# Side-chain replacements in a minibinder against a DUF3347 protein

Target, a DUF3347 domain-containing protein from Saprospirales: MKLQIIVLFLALAFLQACNSGTKTDHATEMANHTDVELNTPEEVKAEKAATPDAFDASFADGITATVYQYYLKLQMALVNSDADDAKSAAGNLAEAIGDDKPALRDLAREVAEADDLEGVRARFAELTTGLEPLFTDGITDGVIYKQYCPMAFDGAGGNWFSDVSDIRNPYYGDKMLKCGKVVAEIK

Starting binder, 65 residues: SEEKAAEMLAKILQKAVDDAQFIKDSDVSEEEKAKQYAFAFGFIQKKFAEFAEYVLEEMAKEALQ

Predicted structure:
Amino acid sequence: MKLQIIVLFLALAFLQACNSGTKTDHATEMANHTDVELNTPEEVKAEKAATPDAFDASFADGITATVYQYYLKLQMALVNSDADDAKSAAGNLAEAIGDDKPALRDLAREVAEADDLEGVRARFAELTTGLEPLFTDGITDGVIYKQYCPMAFDGAGGNWFSDVSDIRNPYYGDKMLKCGKVVAEIK
Amino acid sequence: SEEKAAEMLAKILQKAVDDAQFIKDSDVSEEEKAKQYAFAFGFIQKKFAEFAEYVLEEMAKEALQ
């Protein structure tokens, strides 16, 4: 009883202090201006255009290479906050998998069939987890970077794969493009 | 229960420490870190609101017994 009351007062006091600190429109406007300067539409489009047909990783199986190519297109579409491009890449990824791995194909189809960008990003995270064994078992040369942002999905965290070590966050796009860290190298 | 409330609080504090360390160690500008601190703080604020709601519901259950 006493501990619960003390904790409740501390939580309420913390919320009030946070509200005072977060109600400043100037801080929000400065952050928005800074984001525009750091990540212009042309820079984001250049990163999307830089998603390569040629990537560092090599695979024993050509289907896995094709899946990885469409995965990178999907990931970059989400970096650009482009749900339609993401869903198109996911559809192509599902077709590349075909009947060989129906559980993975179904995960890719769920991405392609999601209703909005938030849904696409959530299904992409599930697809990423499902694809990890395929990439880990299939890679024969080069590297895939497993990346992580701890703030994705209301702080649950989210992983993705990238052909480069640079951080381009697919869960936030330009709102937090640089949120992430390489947590593993798949070789 | 008091044990669950303590676990929730401990997890919130652990997450706050972990996120702060993640941001501190990031190879990004101080301006980008400030933006990420603001996001991390918003998440922690939401978790504290969830915690307060849990405590209030537990107190309400006791009052109805």

The site has two parts. The target's N-terminal helix offers a hydrophobic surface, including V7, L8, F14 and C18, to the binder's second helix. Both binder helices also meet a group of target loops, where nonpolar P150, M151 and M176 lie among exposed backbone groups and the charged D154 and K178.

Every structure here is computed, and every binding outcome is a prediction drawn from a modeled interface rather than a measurement. Each mutant is compared with the parent sequence, meaning the best design up to that point. Residues belong to the binder unless they are identified as the target's.

## D19W

Could D19W boost the binder's affinity for the target?

Prediction: No, binding likely stays level. In helix 1, D19 only grazes target P150 and M151, whereas tryptophan rests against both and against target G155. However, the binder shifts, and K15 loses its hydrogen bond to the target's P150 backbone and its packing against target G155. The gains and losses may cancel, and D19 stays.

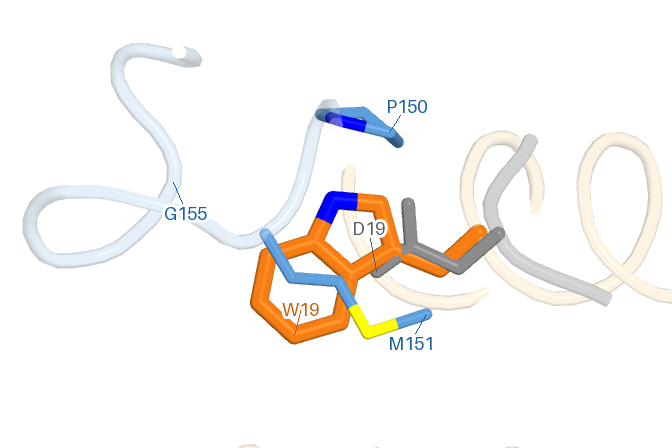
D19W beside target P150, M151 and G155, with the old side chain in gray, the new one in orange and target residues in blue. Dashes in these pictures mark polar contacts in a single prediction; the discussion ignores those that don't recur across predictions.

## K15T + F22Q

Is the K15T + F22Q mutant worth pursuing for binding?

Prediction: No, it is expected to bind worse. In the parent sequence, K15 hydrogen-bonds to the target backbone at P150 and G155, while F22, also in helix 1, lies against target P150, G180 and K181. The mutant cannot be placed reliably on the target. Threonine's shorter reach, the loss of the aromatic ring, or both could be responsible.

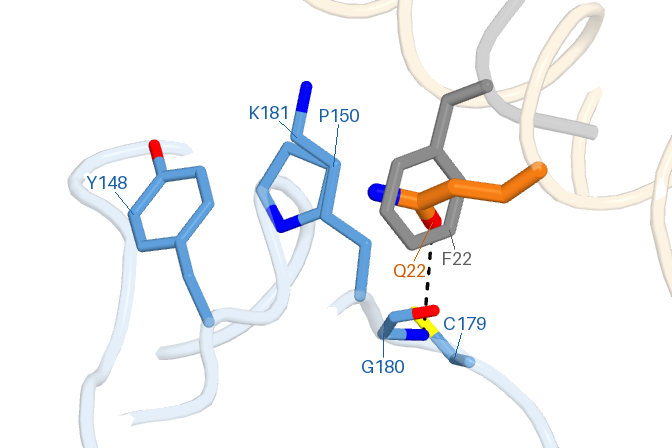
F22Q with target Y148, P150, C179, G180 and K181.

## V28Y

What is V28Y likely to do to binding?

Prediction: Likely diminish it greatly. V28 sits in the loop between the binder's helices and only brushes target K178. The mutant has no dependable bound model, and so faint a contact does not explain so large a loss. One possibility is that a bulky ring disturbs the turn that positions the helices.

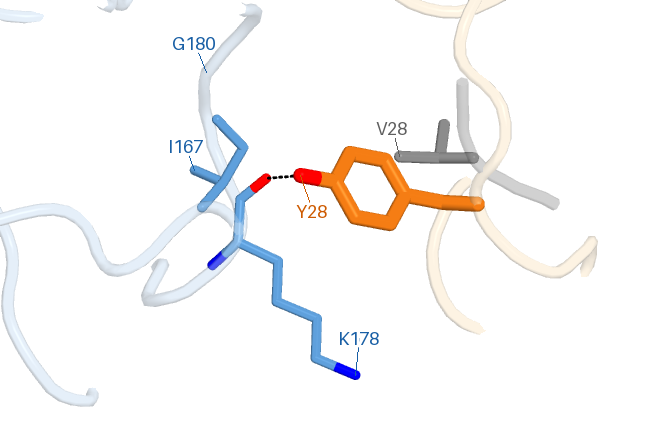
V28Y with target I167, K178 and G180.

## F41L

Could F41L strengthen binding to the target?

Prediction: No, binding likely holds steady. F41, in helix 2, leans on target F14 and C18, while the smaller leucine makes no lasting contact. Elsewhere, Q45 reaches target F14 and K35 gains a hydrogen bond to the target's D174 backbone, which may compensate. The parent sequence keeps F41.

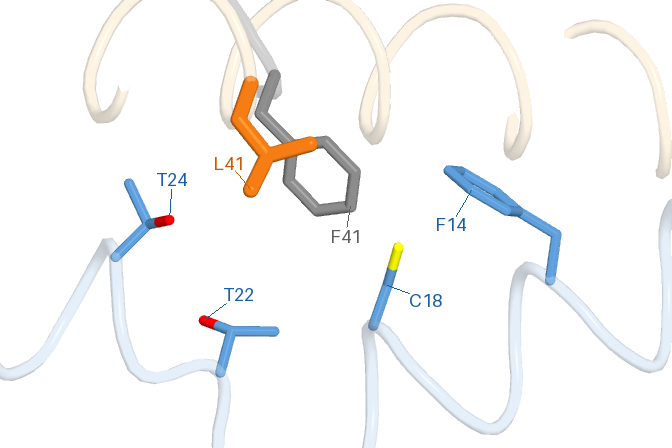
F41L with target F14, C18, T22 and T24.

## F22H + V55H

Is F22H + V55H worth pursuing?

Prediction: No, its predicted binding is far worse. In the parent sequence, F22 covers target P150, G180 and K181, and V55 in helix 2 just reaches target Q4. No trustworthy placement emerges for the mutant. As with F22Q, a more polar side chain may suit the proline and its surroundings poorly, although neither mutant changes position 22 alone.

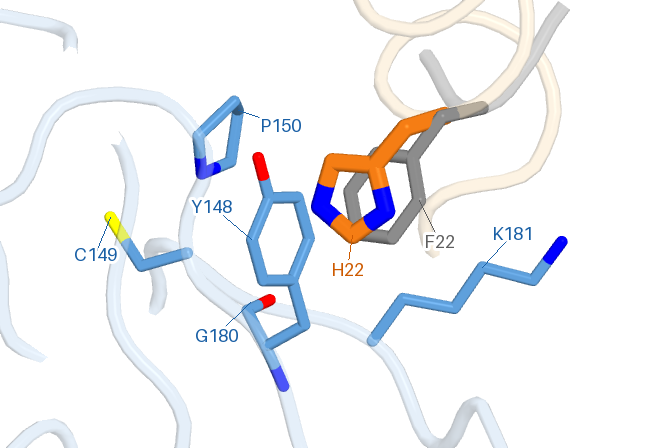
F22H with target Y148, C149, P150, G180 and K181.

## E31Q + F48Q

How is E31Q + F48Q likely to affect binding?

Prediction: Likely very little. Both positions are in helix 2. Residue 31 has no stable target contact in either form, and glutamine at 48 lies against target F14 as phenylalanine does. An aromatic ring therefore seems dispensable at 48, but neither replacement is carried forward.

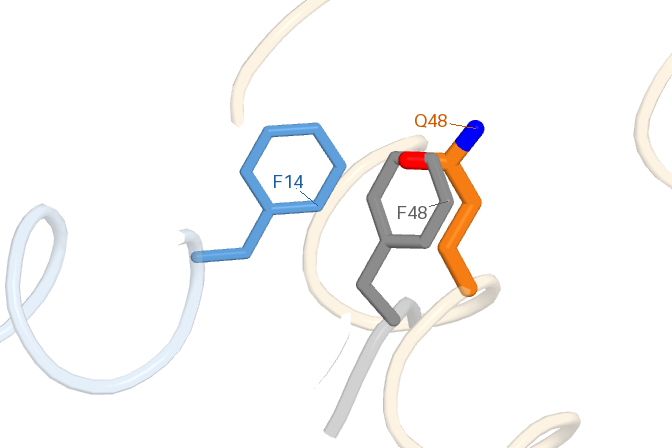
F48Q beside target F14.

## F43I

Could F43I boost the binder's affinity?

Prediction: Yes, it likely boosts binding. F43, in helix 2, packs against target D154 alone, whereas isoleucine also meets target M151 and G155. A40, a turn away, now touches target M151 as well. The compact, branched side chain probably fits this loop better than a broad, flat ring. F43I joins the parent sequence.

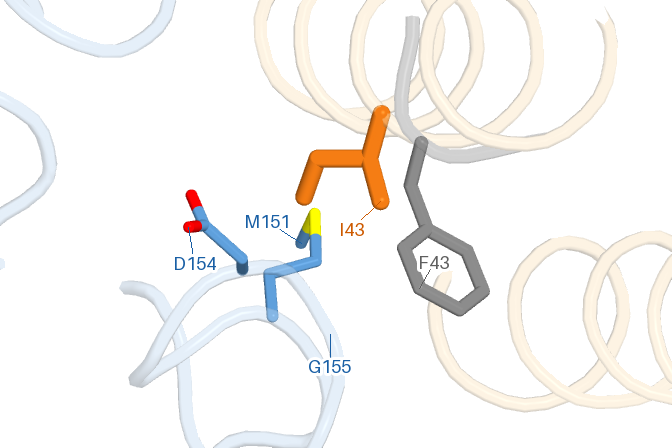
F43I with target M151, D154 and G155.

## A38E

Is the A38E mutant worth pursuing for binding?

Prediction: Not for binding, which is expected to stay about the same. Neither alanine nor glutamate at this helix 2 position holds a consistent contact with the target. The added charge apparently finds no partner, and A38 remains.

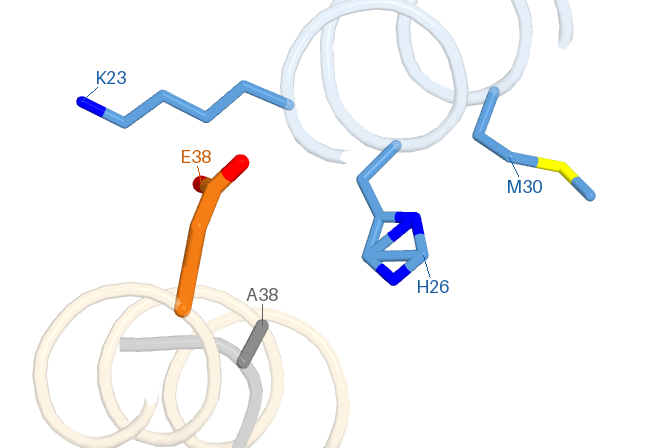
A38E with target K23, H26 and M30.

## E2V + E32I

What is E2V + E32I likely to do to binding?

Prediction: Likely diminish it. E2, in helix 1, hydrogen-bonds to the target's M1 backbone and touches target Q4, while E32, in helix 2, rests against target K178. Neither hydrophobic replacement maintains a contact. The binder also shifts, parting Q36 from target C179 and F41 from target F14 and C18. These polar residues may help to position the binder, though their effects cannot be separated.

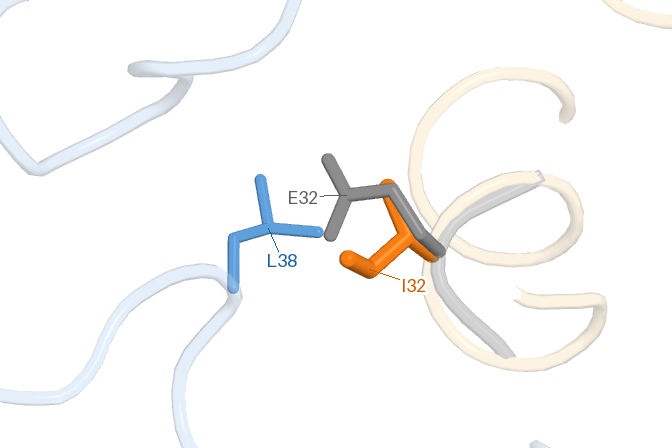
E32I with target L38, the old binder overlaid on the new pose.

## K15F + V28E

Could K15F + V28E tighten binding to the target?

Prediction: No, it likely reduces binding. Phenylalanine at 15 still touches target G155, but its ring cannot supply lysine's hydrogen bonds to the target backbone at P150 and G155. I43 also loses contact with target G155. In the loop, glutamate at 28 skims target K178 much as valine does. The lost hydrogen bonds are a plausible cause, but the loop replacement may contribute.

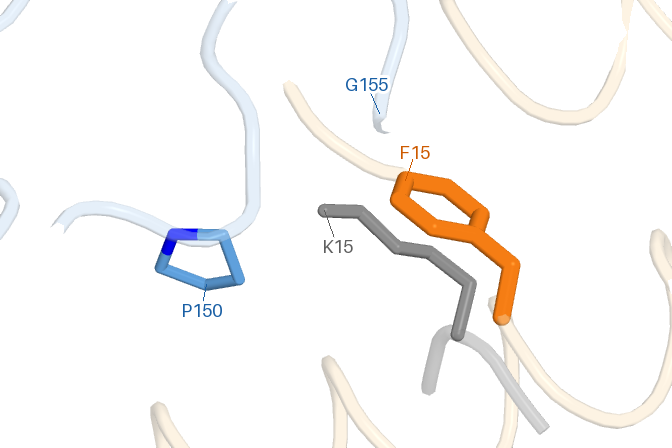
K15F beside target P150 and G155.

## K35F + F41Y

Is K35F + F41Y worth pursuing?

Prediction: Not for binding, which is computed to be roughly unchanged. K35, in helix 2, has no persistent contact in the current parent sequence, while phenylalanine reaches target A27, K175 and M176. Tyrosine at 41, however, trades packing against target F14 and C18 for a light touch on target A17 and C18, and A40 leaves target M151. These changes may offset each other, and neither replacement is kept.

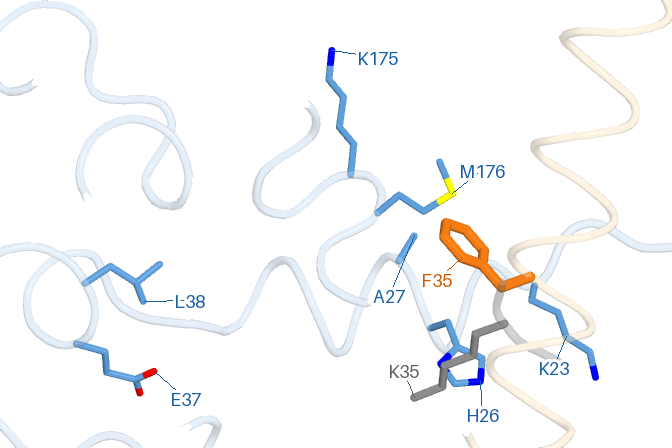
K35F among target residues including A27, L38, K175 and M176.

## V55W

What effect is V55W likely to have on binding?

Prediction: Likely next to none. Late in helix 2, V55 makes only glancing contact with target Q4 and L8. Tryptophan reaches target L3, but neighboring L56 loses target L8. The larger side chain seems to exchange one hydrophobic contact for another, and V55 stays.

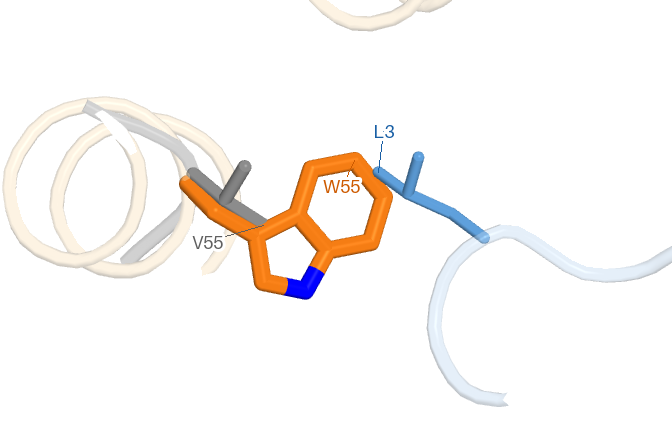
V55W beside target L3, the old binder overlaid on the new pose.

## Q45K

Could Q45K raise the binder's affinity?

Prediction: No, binding likely stays level. Lysine preserves this helix 2 position's contact with target C18 and adds a hydrogen bond to target T22, while A40 loses target M151. A new hydrogen bond may bring little when it replaces bonds to water. The parent sequence keeps Q45.

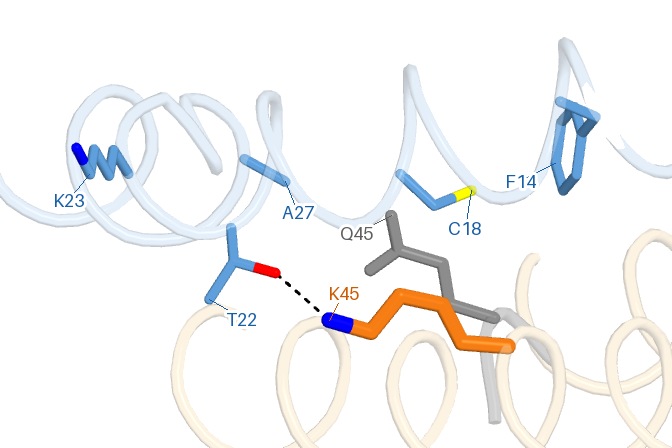
Q45K with target F14, C18, T22, K23 and A27.

## G42P

Is the G42P mutant worth pursuing for binding?

Prediction: Not for binding, where little change is expected. Neither residue at 42 steadily engages the target. Proline tends to bend a helix, which may be why the binder shifts, with F41 losing target F14 and C18 and I43 losing target G155. The contacts do not explain why this costs so little. G42 remains in helix 2.

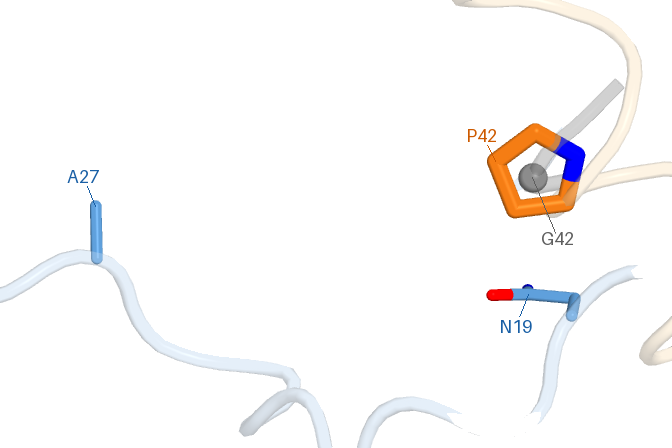
G42P with target N19 and A27.

## K47R + F51L

What is K47R + F51L likely to do to binding?

Prediction: Likely enhance it. In helix 2, arginine retains lysine's hydrogen bond to the target's D154 backbone. Leucine at 51 keeps phenylalanine's contact with target V7 but gives up target A11, and E2 gains contact with target L3. Arginine may offer better bonding geometry, or leucine may sit more easily against the target helix, but the contacts do not settle the cause. Both replacements enter the parent sequence.

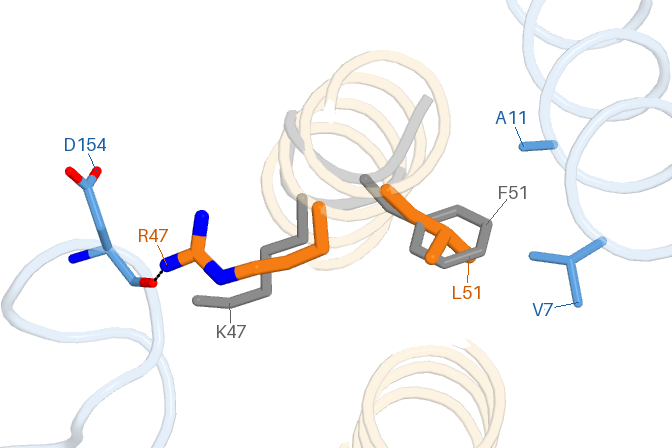
K47R and F51L with target V7, A11 and D154.

## A40Y + A49L

Could A40Y + A49L boost binding to the target?

Prediction: No, it likely reduces binding sharply. These helix 2 alanines sit against the target, A40 on target M151 and A49 on target L15. Tyrosine still meets target M151, but I23 loses it, and leucine at 49 holds no stable contact. New contacts form between D19 and target P150, F22 and target Y148, and Q36 and the target's K178 backbone, without rescuing the mutant. One or both positions probably lack room for a large side chain.

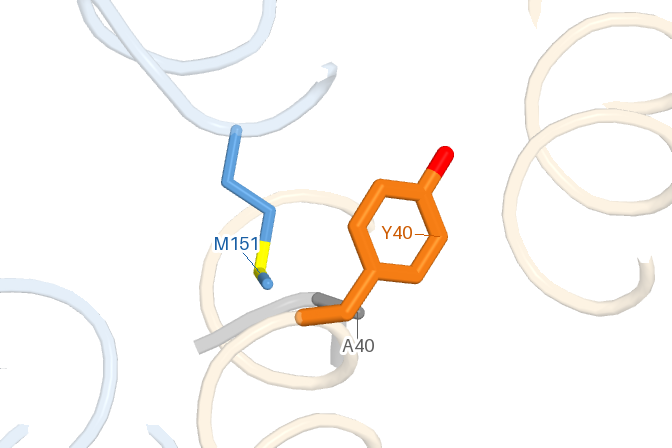
A40Y beside target M151.

## E2D + D19L

Is E2D + D19L worth pursuing?

Prediction: Yes, it is expected to bind better. In helix 1, aspartate at 2 keeps the hydrogen bond to the target's M1 backbone and the packing against target L3 and Q4. Leucine at 19 settles against target P150, which aspartate only grazes. F22 gains target C179 and Q45 gains target F14, while K15 loses its bond to target P150 and its packing against target G155.

A medium-sized nonpolar residue may suit the proline surface. Still, tryptophan at 19 brings no predicted gain in the starting binder, and the effect of D19L cannot be separated from that of E2D. Both replacements are carried forward.

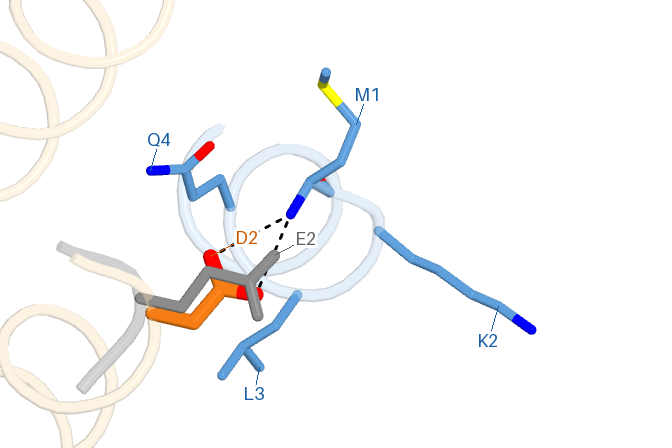
E2D with target M1, K2, L3 and Q4.

## E2D + D19L + F43I + K47R + F51L

The best design overall combines these five replacements. It is predicted to bind far better than the starting binder, and its interface is modeled with confidence.

Its sequence: SDEKAAEMLAKILQKAVDLAQFIKDSDVSEEEKAKQYAFAFGIIQKRFAELAEYVLEEMAKEALQ

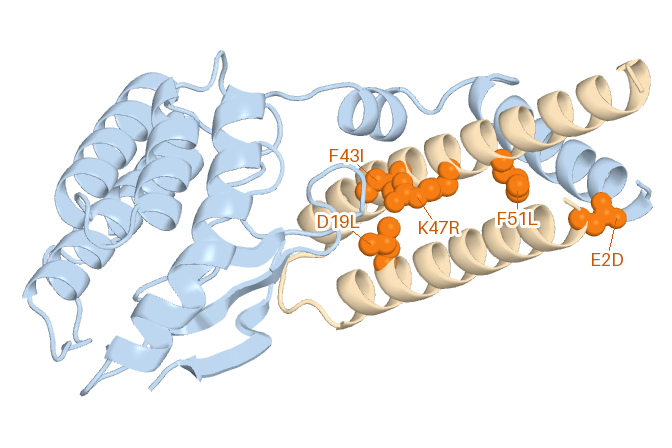
The whole final complex, with the target in pale blue, the binder in pale orange and side chains that differ from the start as orange spheres.

## What this target wants from a binder

At the target loops, the predictions favor nonpolar side chains of fitting size. The clearest case is isoleucine at 43, against target M151, D154 and G155, since it is the only replacement that improves predicted binding on its own. L19, F22 and I23 cover the surface around target P150 and M151, and F39 meets target Y172 and M176. Long, positively charged residues surround this packing: K15 and R47 bond to the target backbone, and K46 forms a salt bridge with target D154.

Along the target's N-terminal helix, the favored design presents a mostly hydrophobic face, including F41, I44, F48, A49, L51, V55, L56 and M59, with an acidic residue at 2 bonding to the target's M1 backbone. Positions 41, 45 and 48 appear tolerant of the alternatives tried.

The predictions argue against tyrosine at loop position 28. With less certainty, because the evidence comes from paired replacements, they also disfavor polar residues at 22, threonine or phenylalanine at 15, hydrophobic residues at 2 and 32, and bulky residues at 40 and 49. Overall, they favor side chains that fit the available space, since extra bulk often gains one contact at the expense of another.